Side chain choices in a nanobody against a RelE family toxin

The target is a bacterial toxin of the RelE family. The site considered here combines part of a helix near the N terminus with a later stretch of strand, loop and helix, and it offers both hydrophobic and acidic side chains.

Target sequence: MLFVETSLFTNLLSGYLSDDEYREFQTFIAENLDAGDVIRGSGGIRKIRWAAKGKGKRGGVRIIYYWQRVDSHIYLITLYAKNEMEDLSPAEIAALKRMVEAWNR

Starting nanobody sequence: EVQLVESGGGLVQPGGSLRLSCAASGFILSGYRMSWVRQAPGKGLEWIGRILIFSVLEYNPSLQSLVTISRDNSKNTLYLQMNSLRAEDTATYYCARAVGPGGVAGYWGQGTTVTVSS

The predicted pose of the binder on its target:
Amino acid sequence: MLFVETSLFTNLLSGYLSDDEYREFQTFIAENLDAGDVIRGSGGIRKIRWAAKGKGKRGGVRIIYYWQRVDSHIYLITLYAKNEMEDLSPAEIAALKRMVEAWNR
Amino acid sequence: EVQLVESGGGLVQPGGSLRLSCAASGFILSGYRMSWVRQAPGKGLEWIGRILIFSVLEYNPSLQSLVTISRDNSKNTLYLQMNSLRAEDTATYYCARAVGPGGVAGYWGQGTTVTVSS
Repeated sequence: MLFVETSLFTNLLSGYLSDDEYREFQTFIAENLDAGDVIRGSGGIRKIRWAAKGKGKRGGVRIIYYWQRVDSHIYLITLYAKNEMEDLSPAEIAALKRMVEAWNR
Repeated sequence: EVQLVESGGGLVQPGGSLRLSCAASGFILSGYRMSWVRQAPGKGLEWIGRILIFSVLEYNPSLQSLVTISRDNSKNTLYLQMNSLRAEDTATYYCARAVGPGGVAGYWGQGTTVTVSS
């Protein structure tokens, strides 16, 4: 099992999750790969809500990830607080789908 | 604290070009939807364009050939490149961080003024 962070995810991470909260999330998702809801039209990208009480803003975040089954990789794409950003737009979902296609080549 | 600071405005001759900057602090700029908006003297707000998450760009069709939005993530800075400037492009230019899917901005800069005049 390998976690692959996008640069976007890495840059955002410390503003939302402490190191301990991130390790807890990684442990959880490694044991529950399909826990997140599939975003329609994304080619298999998942969204999961995660509680963040430490240094996380407003107590909760949504984490966008992709489980690449062939290589057992988990791509961590982005995260955001629900009060800071609403659902991804169709154009953003289309961009995500292109990212997944590139990773599967 | 979320802050946006525009810069790069000034006096420019017709036909000239200008690059405006929007320095962001208090958040990672690439994780949010960002817009450029302008207001000419005595006029309402005019949407110029926006950059969505994953670098998706959308422009006002009437301005699309004249403007380019870009971002430098290492500097946490948004840019607006404007070309072939005319007197009607005289305005105060704002960057904004959008909150909702309709593009309504929640955080605004104070603006930078561009004057196109001989």

All structures and substitution effects are computed predictions rather than measurements. Residues are numbered sequentially along each chain, not by an antibody convention. Each variant is made from and compared with the parent sequence, the best design up to that point.

For binding to the target, is the Tyr32→Phe variant an upgrade or a downgrade? A predicted upgrade, and it becomes the parent sequence. In the binder's CDR1, Tyr32 lies against target Glu84 and hydrogen bonds to both that residue and target Tyr16. Phenylalanine lacks the hydroxyl and loses those bonds but keeps the packing. The ring appears to be the useful part, perhaps because the bonds do not repay the cost of taking the hydroxyl out of water.

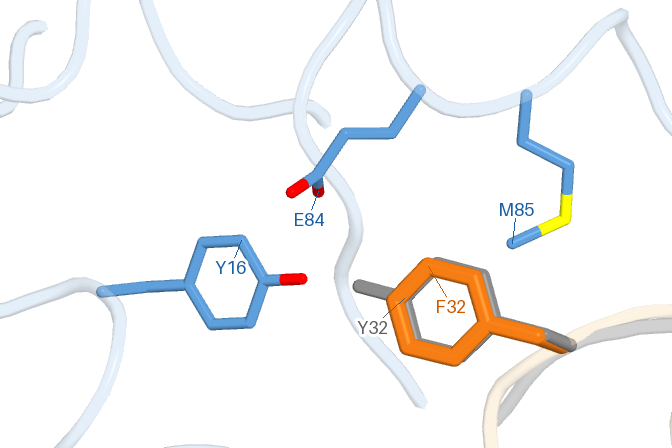
Tyr32→Phe, with the old side chain in gray, the new one in orange, and target Tyr16, Glu84 and Met85 in blue. These views use one predicted model apiece and draw its polar contacts as dashes; the text counts only contacts that most of the models share.

Could Phe54→Met give the binder a tighter hold on the target? No, the predicted hold is looser, so Phe54 stays. This CDR2 ring nestles among target Leu8, Ile77, Thr78, Leu88, Glu92, Ala95 and Leu96. Methionine meets only Ala95, Leu96 and Met99, on the helical side of that largely hydrophobic pocket. A thin, flexible chain seems unable to span it from strand to helix as the ring does.

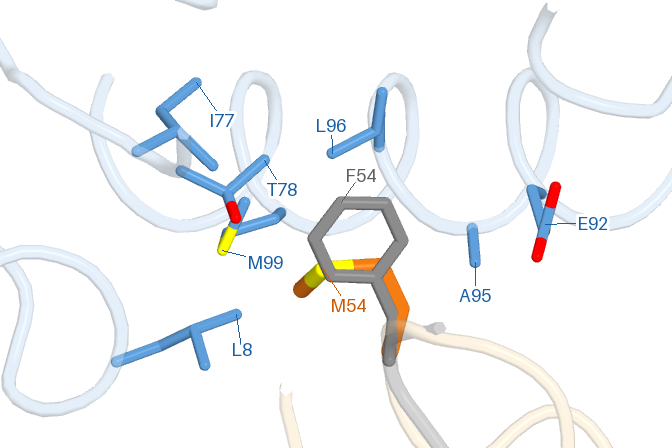
Phe54→Met with target Leu8, Ile77, Thr78, Glu92, Ala95, Leu96 and Met99.

Is Val99→Ile harmful or helpful to the complex with the target? Neither; it is predicted to be roughly neutral and is not kept. Val99 in CDR3 only grazes target Asn83, Glu84 and Met85. Isoleucine forms a hydrogen bond with target Glu86, but the bond joins the two backbones, and the larger side chain apparently adds little.

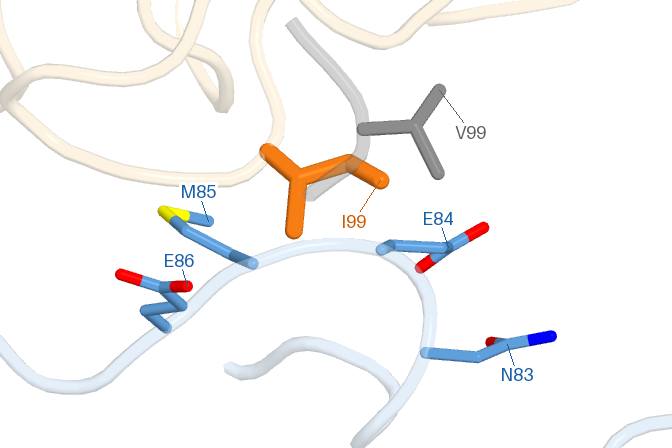
Val99→Ile beside target Asn83, Glu84, Met85 and Glu86.

Is the Ile53→Val variant an upgrade or a downgrade for binding? Neither; the prediction is a sideways move, and Ile53 remains. Either residue at this CDR2 position rests against target Met85 and Glu92 and hydrogen bonds to Glu92 through its own backbone. The extra carbon of isoleucine therefore looks dispensable.

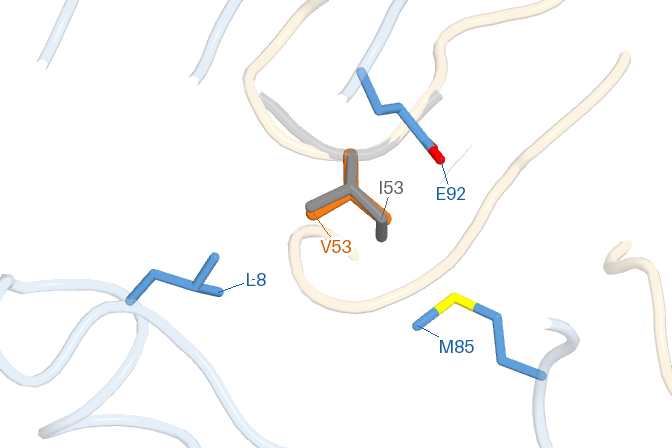
Ile53→Val with target Leu8, Met85 and Glu92.

Could Phe54→Trp together with Gly100→Arg tighten the binder's hold? No, the modelled hold is looser, and neither is kept. Tryptophan retains much of the pocket, giving up target Leu8 and Ala95 while reaching Met99. In CDR3, Gly100 hardly meets target Glu86, whereas arginine lies against it and forms a salt bridge. Binder Val99 also gains contact with target Glu84, and binder Pro101 with target Ser89. The bigger ring may fit less well, or arginine may strain its loop; the pair does not separate these possibilities.

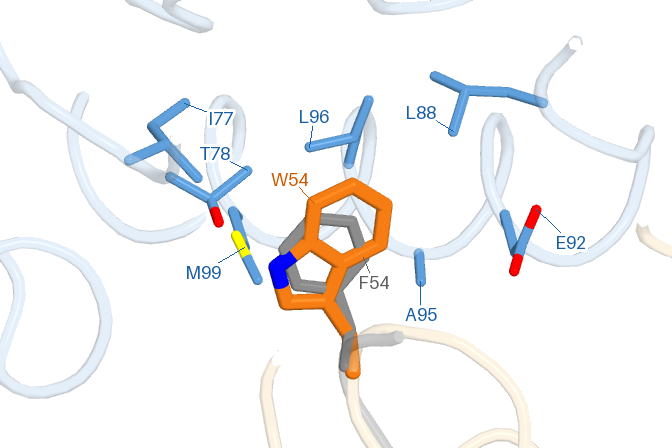
Phe54→Trp among target Ile77, Thr78, Leu88, Glu92, Ala95, Leu96 and Met99.

Does Pro101→Leu harm or help the complex? Neither; the computed effect is about neutral, and the parent sequence stands. Pro101 in CDR3 sits against target Glu86, while leucine touches target Ser89 instead. One contact with the target's loop seems to be traded for another of similar worth.

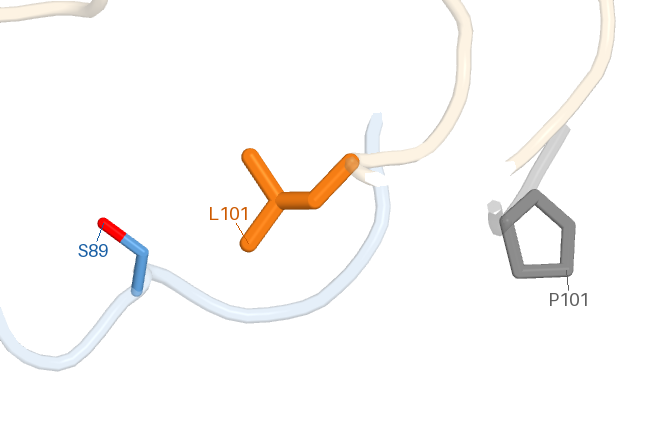
Pro101→Leu near target Ser89, with the old binder laid onto the new pose.

For binding, is the variant with Ile28→Val and Gly100→Pro an upgrade or a downgrade? It is predicted to be an upgrade, and both substitutions carry forward. Val28 in CDR1 keeps the contacts that isoleucine makes with target Asn11 and Leu12. Where Gly100 merely brushes target Glu86, proline lies along Asn83, Glu84, Met85 and Glu86, and binder Phe54 now reaches target Met99. Proline adds packing surface and may stiffen CDR3, a plausible explanation, although neither substitution is tested alone.

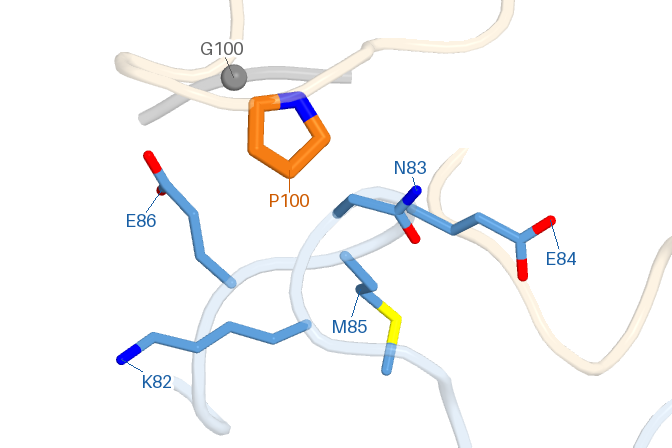
Gly100→Pro alongside target Lys82, Asn83, Glu84, Met85 and Glu86.

Could Arg97→Tyr give the binder a firmer grip? No, the predicted grip is weaker, so Arg97 stays. At the base of CDR3, arginine makes only glancing contact with target Glu84, and tyrosine has no lasting contact with the target. So small a change hardly explains the result. Arginine may attract this acidic stretch from a distance or support the shape of its own loop.

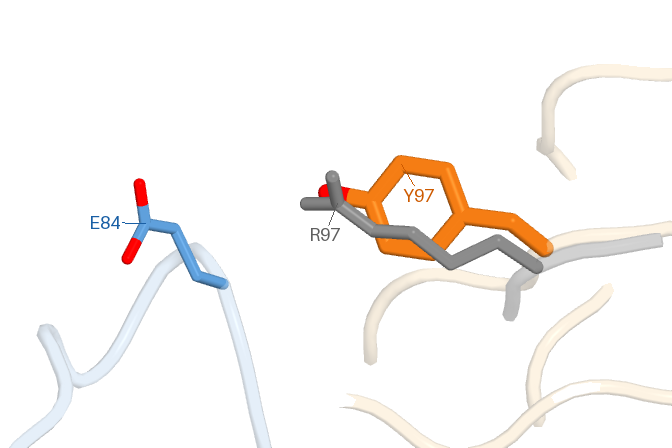
Arg97→Tyr with target Glu84.

Is the combination of Ile53→Tyr and Val99→Lys harmful or helpful to the complex? Very harmful in the prediction, and it is dropped. Tyrosine preserves the packing with target Met85 and Glu92 and the backbone hydrogen bond, and adds target Leu88. Binder position 99 has no stable target contact as either valine or lysine. Elsewhere, binder Phe54 gains target Ala95, while binder Pro100 loses target Asn83. These shifts do not account for so large a loss, which could reflect crowding by tyrosine, a disturbed CDR3, or both.

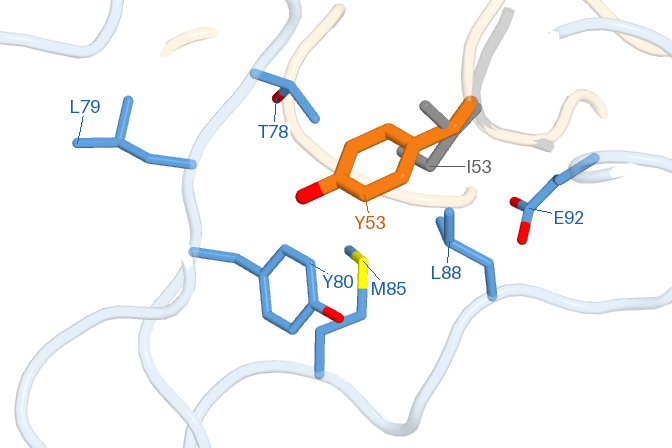
Ile53→Tyr with target Thr78, Leu79, Tyr80, Met85, Leu88 and Glu92.

Is the variant carrying Phe32→Arg and Leu52→Tyr an upgrade or a downgrade? A large predicted downgrade, leaving the parent sequence unchanged. Arg32 still lies against target Glu84 and adds a salt bridge to it, plus a hydrogen bond to target Tyr16. In CDR2, Tyr52 keeps leucine's contact with target Glu92 and adds Ser89. Meanwhile, target Leu88 loses binder Phe54 and meets binder Ile53, suggesting that CDR2 sits differently. Either substitution may be responsible, but as with Tyr32, polar bonds at position 32 do not guarantee a better design.

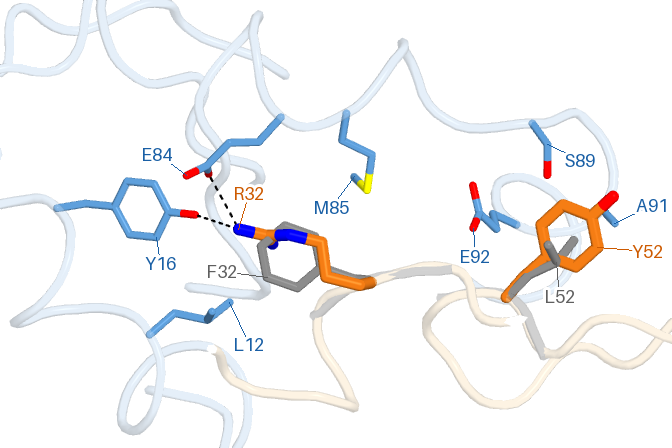
Phe32→Arg and Leu52→Tyr with target Leu12, Tyr16, Glu84, Met85, Ser89, Ala91 and Glu92.

Could Ile53→Asn with Phe54→Val produce a tighter hold? No, a far looser one is predicted, and both are discarded. In the parent sequence, Ile53 covers target Met85 and Glu92, while Phe54 contacts target Ile77, Thr78, Leu88, Glu92, Leu96 and Met99. The variant cannot be placed reliably on the target, so its contacts are unknown. Making one residue polar while shrinking its neighbour probably removes much of the interface's hydrophobic centre.

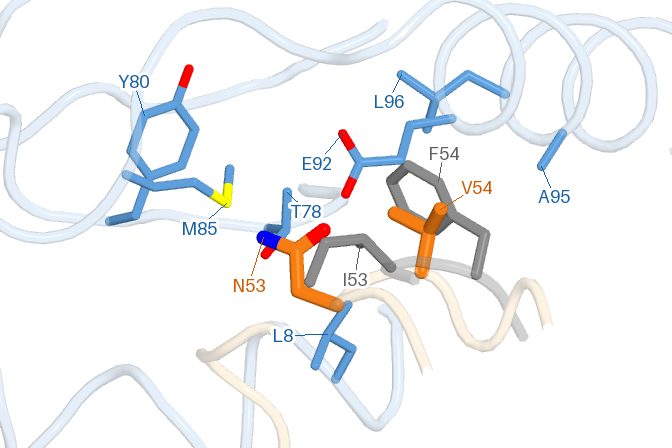
Ile53→Asn and Phe54→Val with target Leu8, Thr78, Tyr80, Met85, Glu92, Ala95 and Leu96.

Are Leu52→Arg and Arg97→Phe together harmful or helpful? They are predicted to be very harmful and are not kept. In the parent sequence, Leu52 rests on target Glu92 and Arg97 skims target Glu84. Arginine near Glu92 might promise a salt bridge, but no dependable binding arrangement emerges. Binder Arg33 already pairs with that glutamate, so another positive charge may be unwelcome, and the Arg97→Tyr result suggests that a ring at position 97 could also cost something.

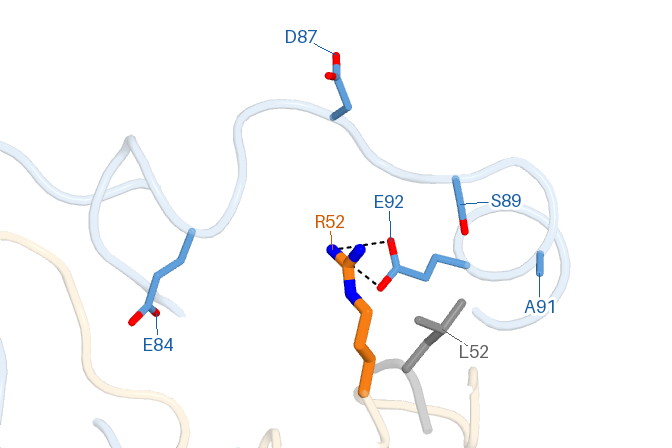
Leu52→Arg with target Glu84, Asp87, Ser89, Ala91 and Glu92.

For binding to the target, is Ser30→Met plus Phe54→Tyr an upgrade or a downgrade? A computed downgrade, so the parent sequence stays. In CDR1, methionine packs against target Leu8, which serine scarcely reaches. Tyr54 hydrogen bonds to target Thr6 and the backbone of Ile77, and touches Leu8, Ile77, Leu96 and Met99. It loses target Thr78, Leu88 and Glu92, though binder Ile53 picks up Leu88. The hydroxyl may draw the ring out of its seat, but a cost from Met30 cannot be excluded.

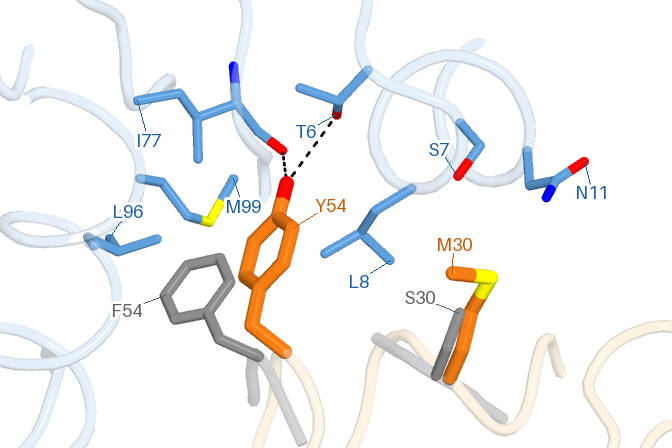
Ser30→Met and Phe54→Tyr with target Thr6, Ser7, Leu8, Asn11, Ile77, Leu96 and Met99.

Could Arg33→Tyr and Pro100→Leu strengthen the binder's hold? No, the expected hold is much looser, and neither carries forward. Arg33 in CDR1 lies against target Met85, hydrogen bonds to the backbone of Asp87 and forms a salt bridge with Glu92, while Pro100 lines target Asn83 through Glu86. The variant's placement is too uncertain to assign contacts. Tyrosine cannot supply arginine's charge and leucine lacks proline's rigidity, so either loss could matter.

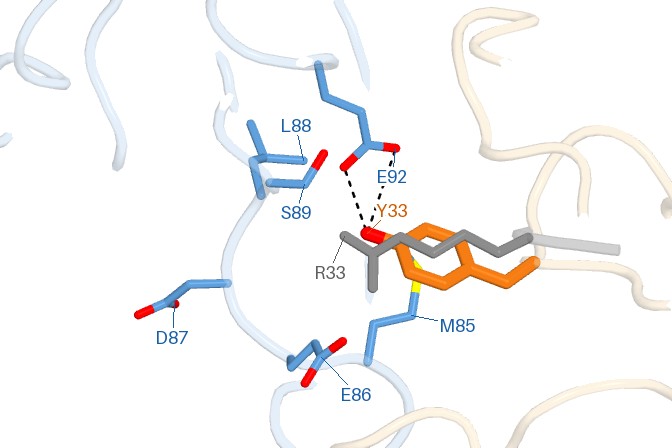
Arg33→Tyr with target Met85, Glu86, Asp87, Leu88, Ser89 and Glu92.

Is Met34→Ile with Val104→Arg harmful or helpful to the complex? Helpful, by prediction, and both join the parent sequence. Neither position 34 in CDR1 nor position 104 in CDR3 keeps contact with the target, before or after, although binder Phe54 regains target Leu8. Direct contacts thus explain little. Isoleucine may adjust the packing beneath CDR1, or arginine may favor the acidic site from a distance, but their separate effects are unknown.

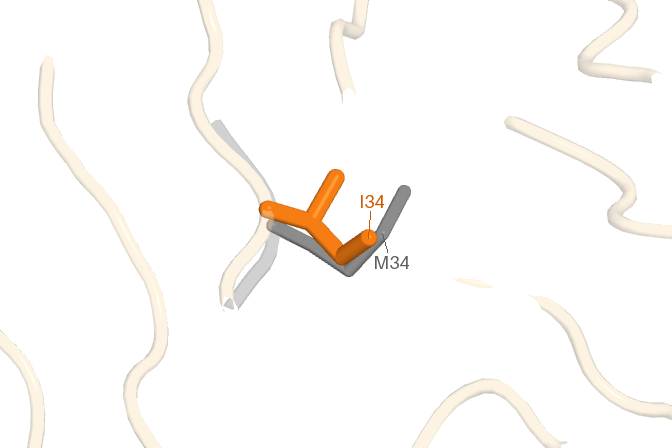
Met34→Ile, with no target residue close enough to be drawn.

Is the Gly31→Arg variant an upgrade or a downgrade for binding? A large predicted downgrade, so Gly31 stays. This CDR1 glycine lies just within reach of target Leu8, Leu12 and Met85, and with arginine there the complex has no trustworthy modelled arrangement. Most likely a long, charged side chain finds no room against these hydrophobic residues. A position with little contact is not necessarily free to grow.

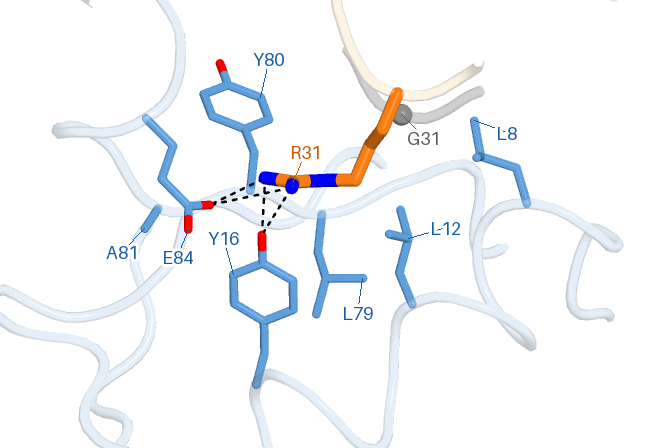
Gly31→Arg with target Leu8, Leu12, Tyr16, Leu79, Tyr80, Ala81 and Glu84.

The best design overall carries Ile28→Val, Tyr32→Phe, Met34→Ile, Gly100→Pro and Val104→Arg. It ranks far above the start in the predictions, and its interface is modelled with confidence.

Final sequence: EVQLVESGGGLVQPGGSLRLSCAASGFVLSGFRISWVRQAPGKGLEWIGRILIFSVLEYNPSLQSLVTISRDNSKNTLYLQMNSLRAEDTATYYCARAVPPGGRAGYWGQGTTVTVSS

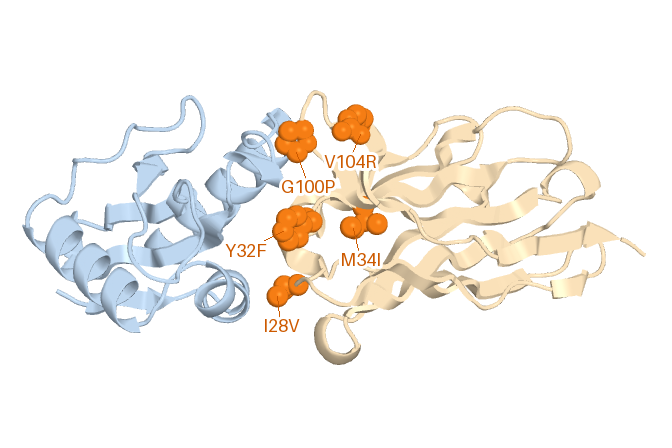
The whole final complex, with the target in pale blue, the binder in pale orange and the side chains that differ from the start as orange spheres.

Against this target, the predictions favor phenylalanine at binder position 54, in the pocket lined by target Leu8, Ile77, Leu88, Leu96 and Met99. Modest aliphatic side chains surround it: Leu52 on target Glu92, isoleucine or valine at 53 on target Met85, and Val56, never varied, on target Ala91. Binder Arg33 supplies the salt bridge to target Glu92, Val28 covers target Asn11 and Leu12, Pro100 follows target Asn83 through Glu86, and the backbone of binder Gly102 hydrogen bonds to target Glu86. The predictions also favor the binder's Gly31, Phe32 and Arg97, and Ile34 with Arg104 as a pair, while isoleucine at 99 or leucine at 101 makes little difference.

They disfavor arginine at binder position 31, methionine at 54 and tyrosine at 97. On the less certain evidence of paired substitutions, they also discourage other replacements of Phe54, bulky or polar residues at 52 and 53, and giving up Arg33 and Pro100. Added hydrogen bonds and salt bridges are no reliable gain here, and the predictions appear to reward side chains that fit the available space.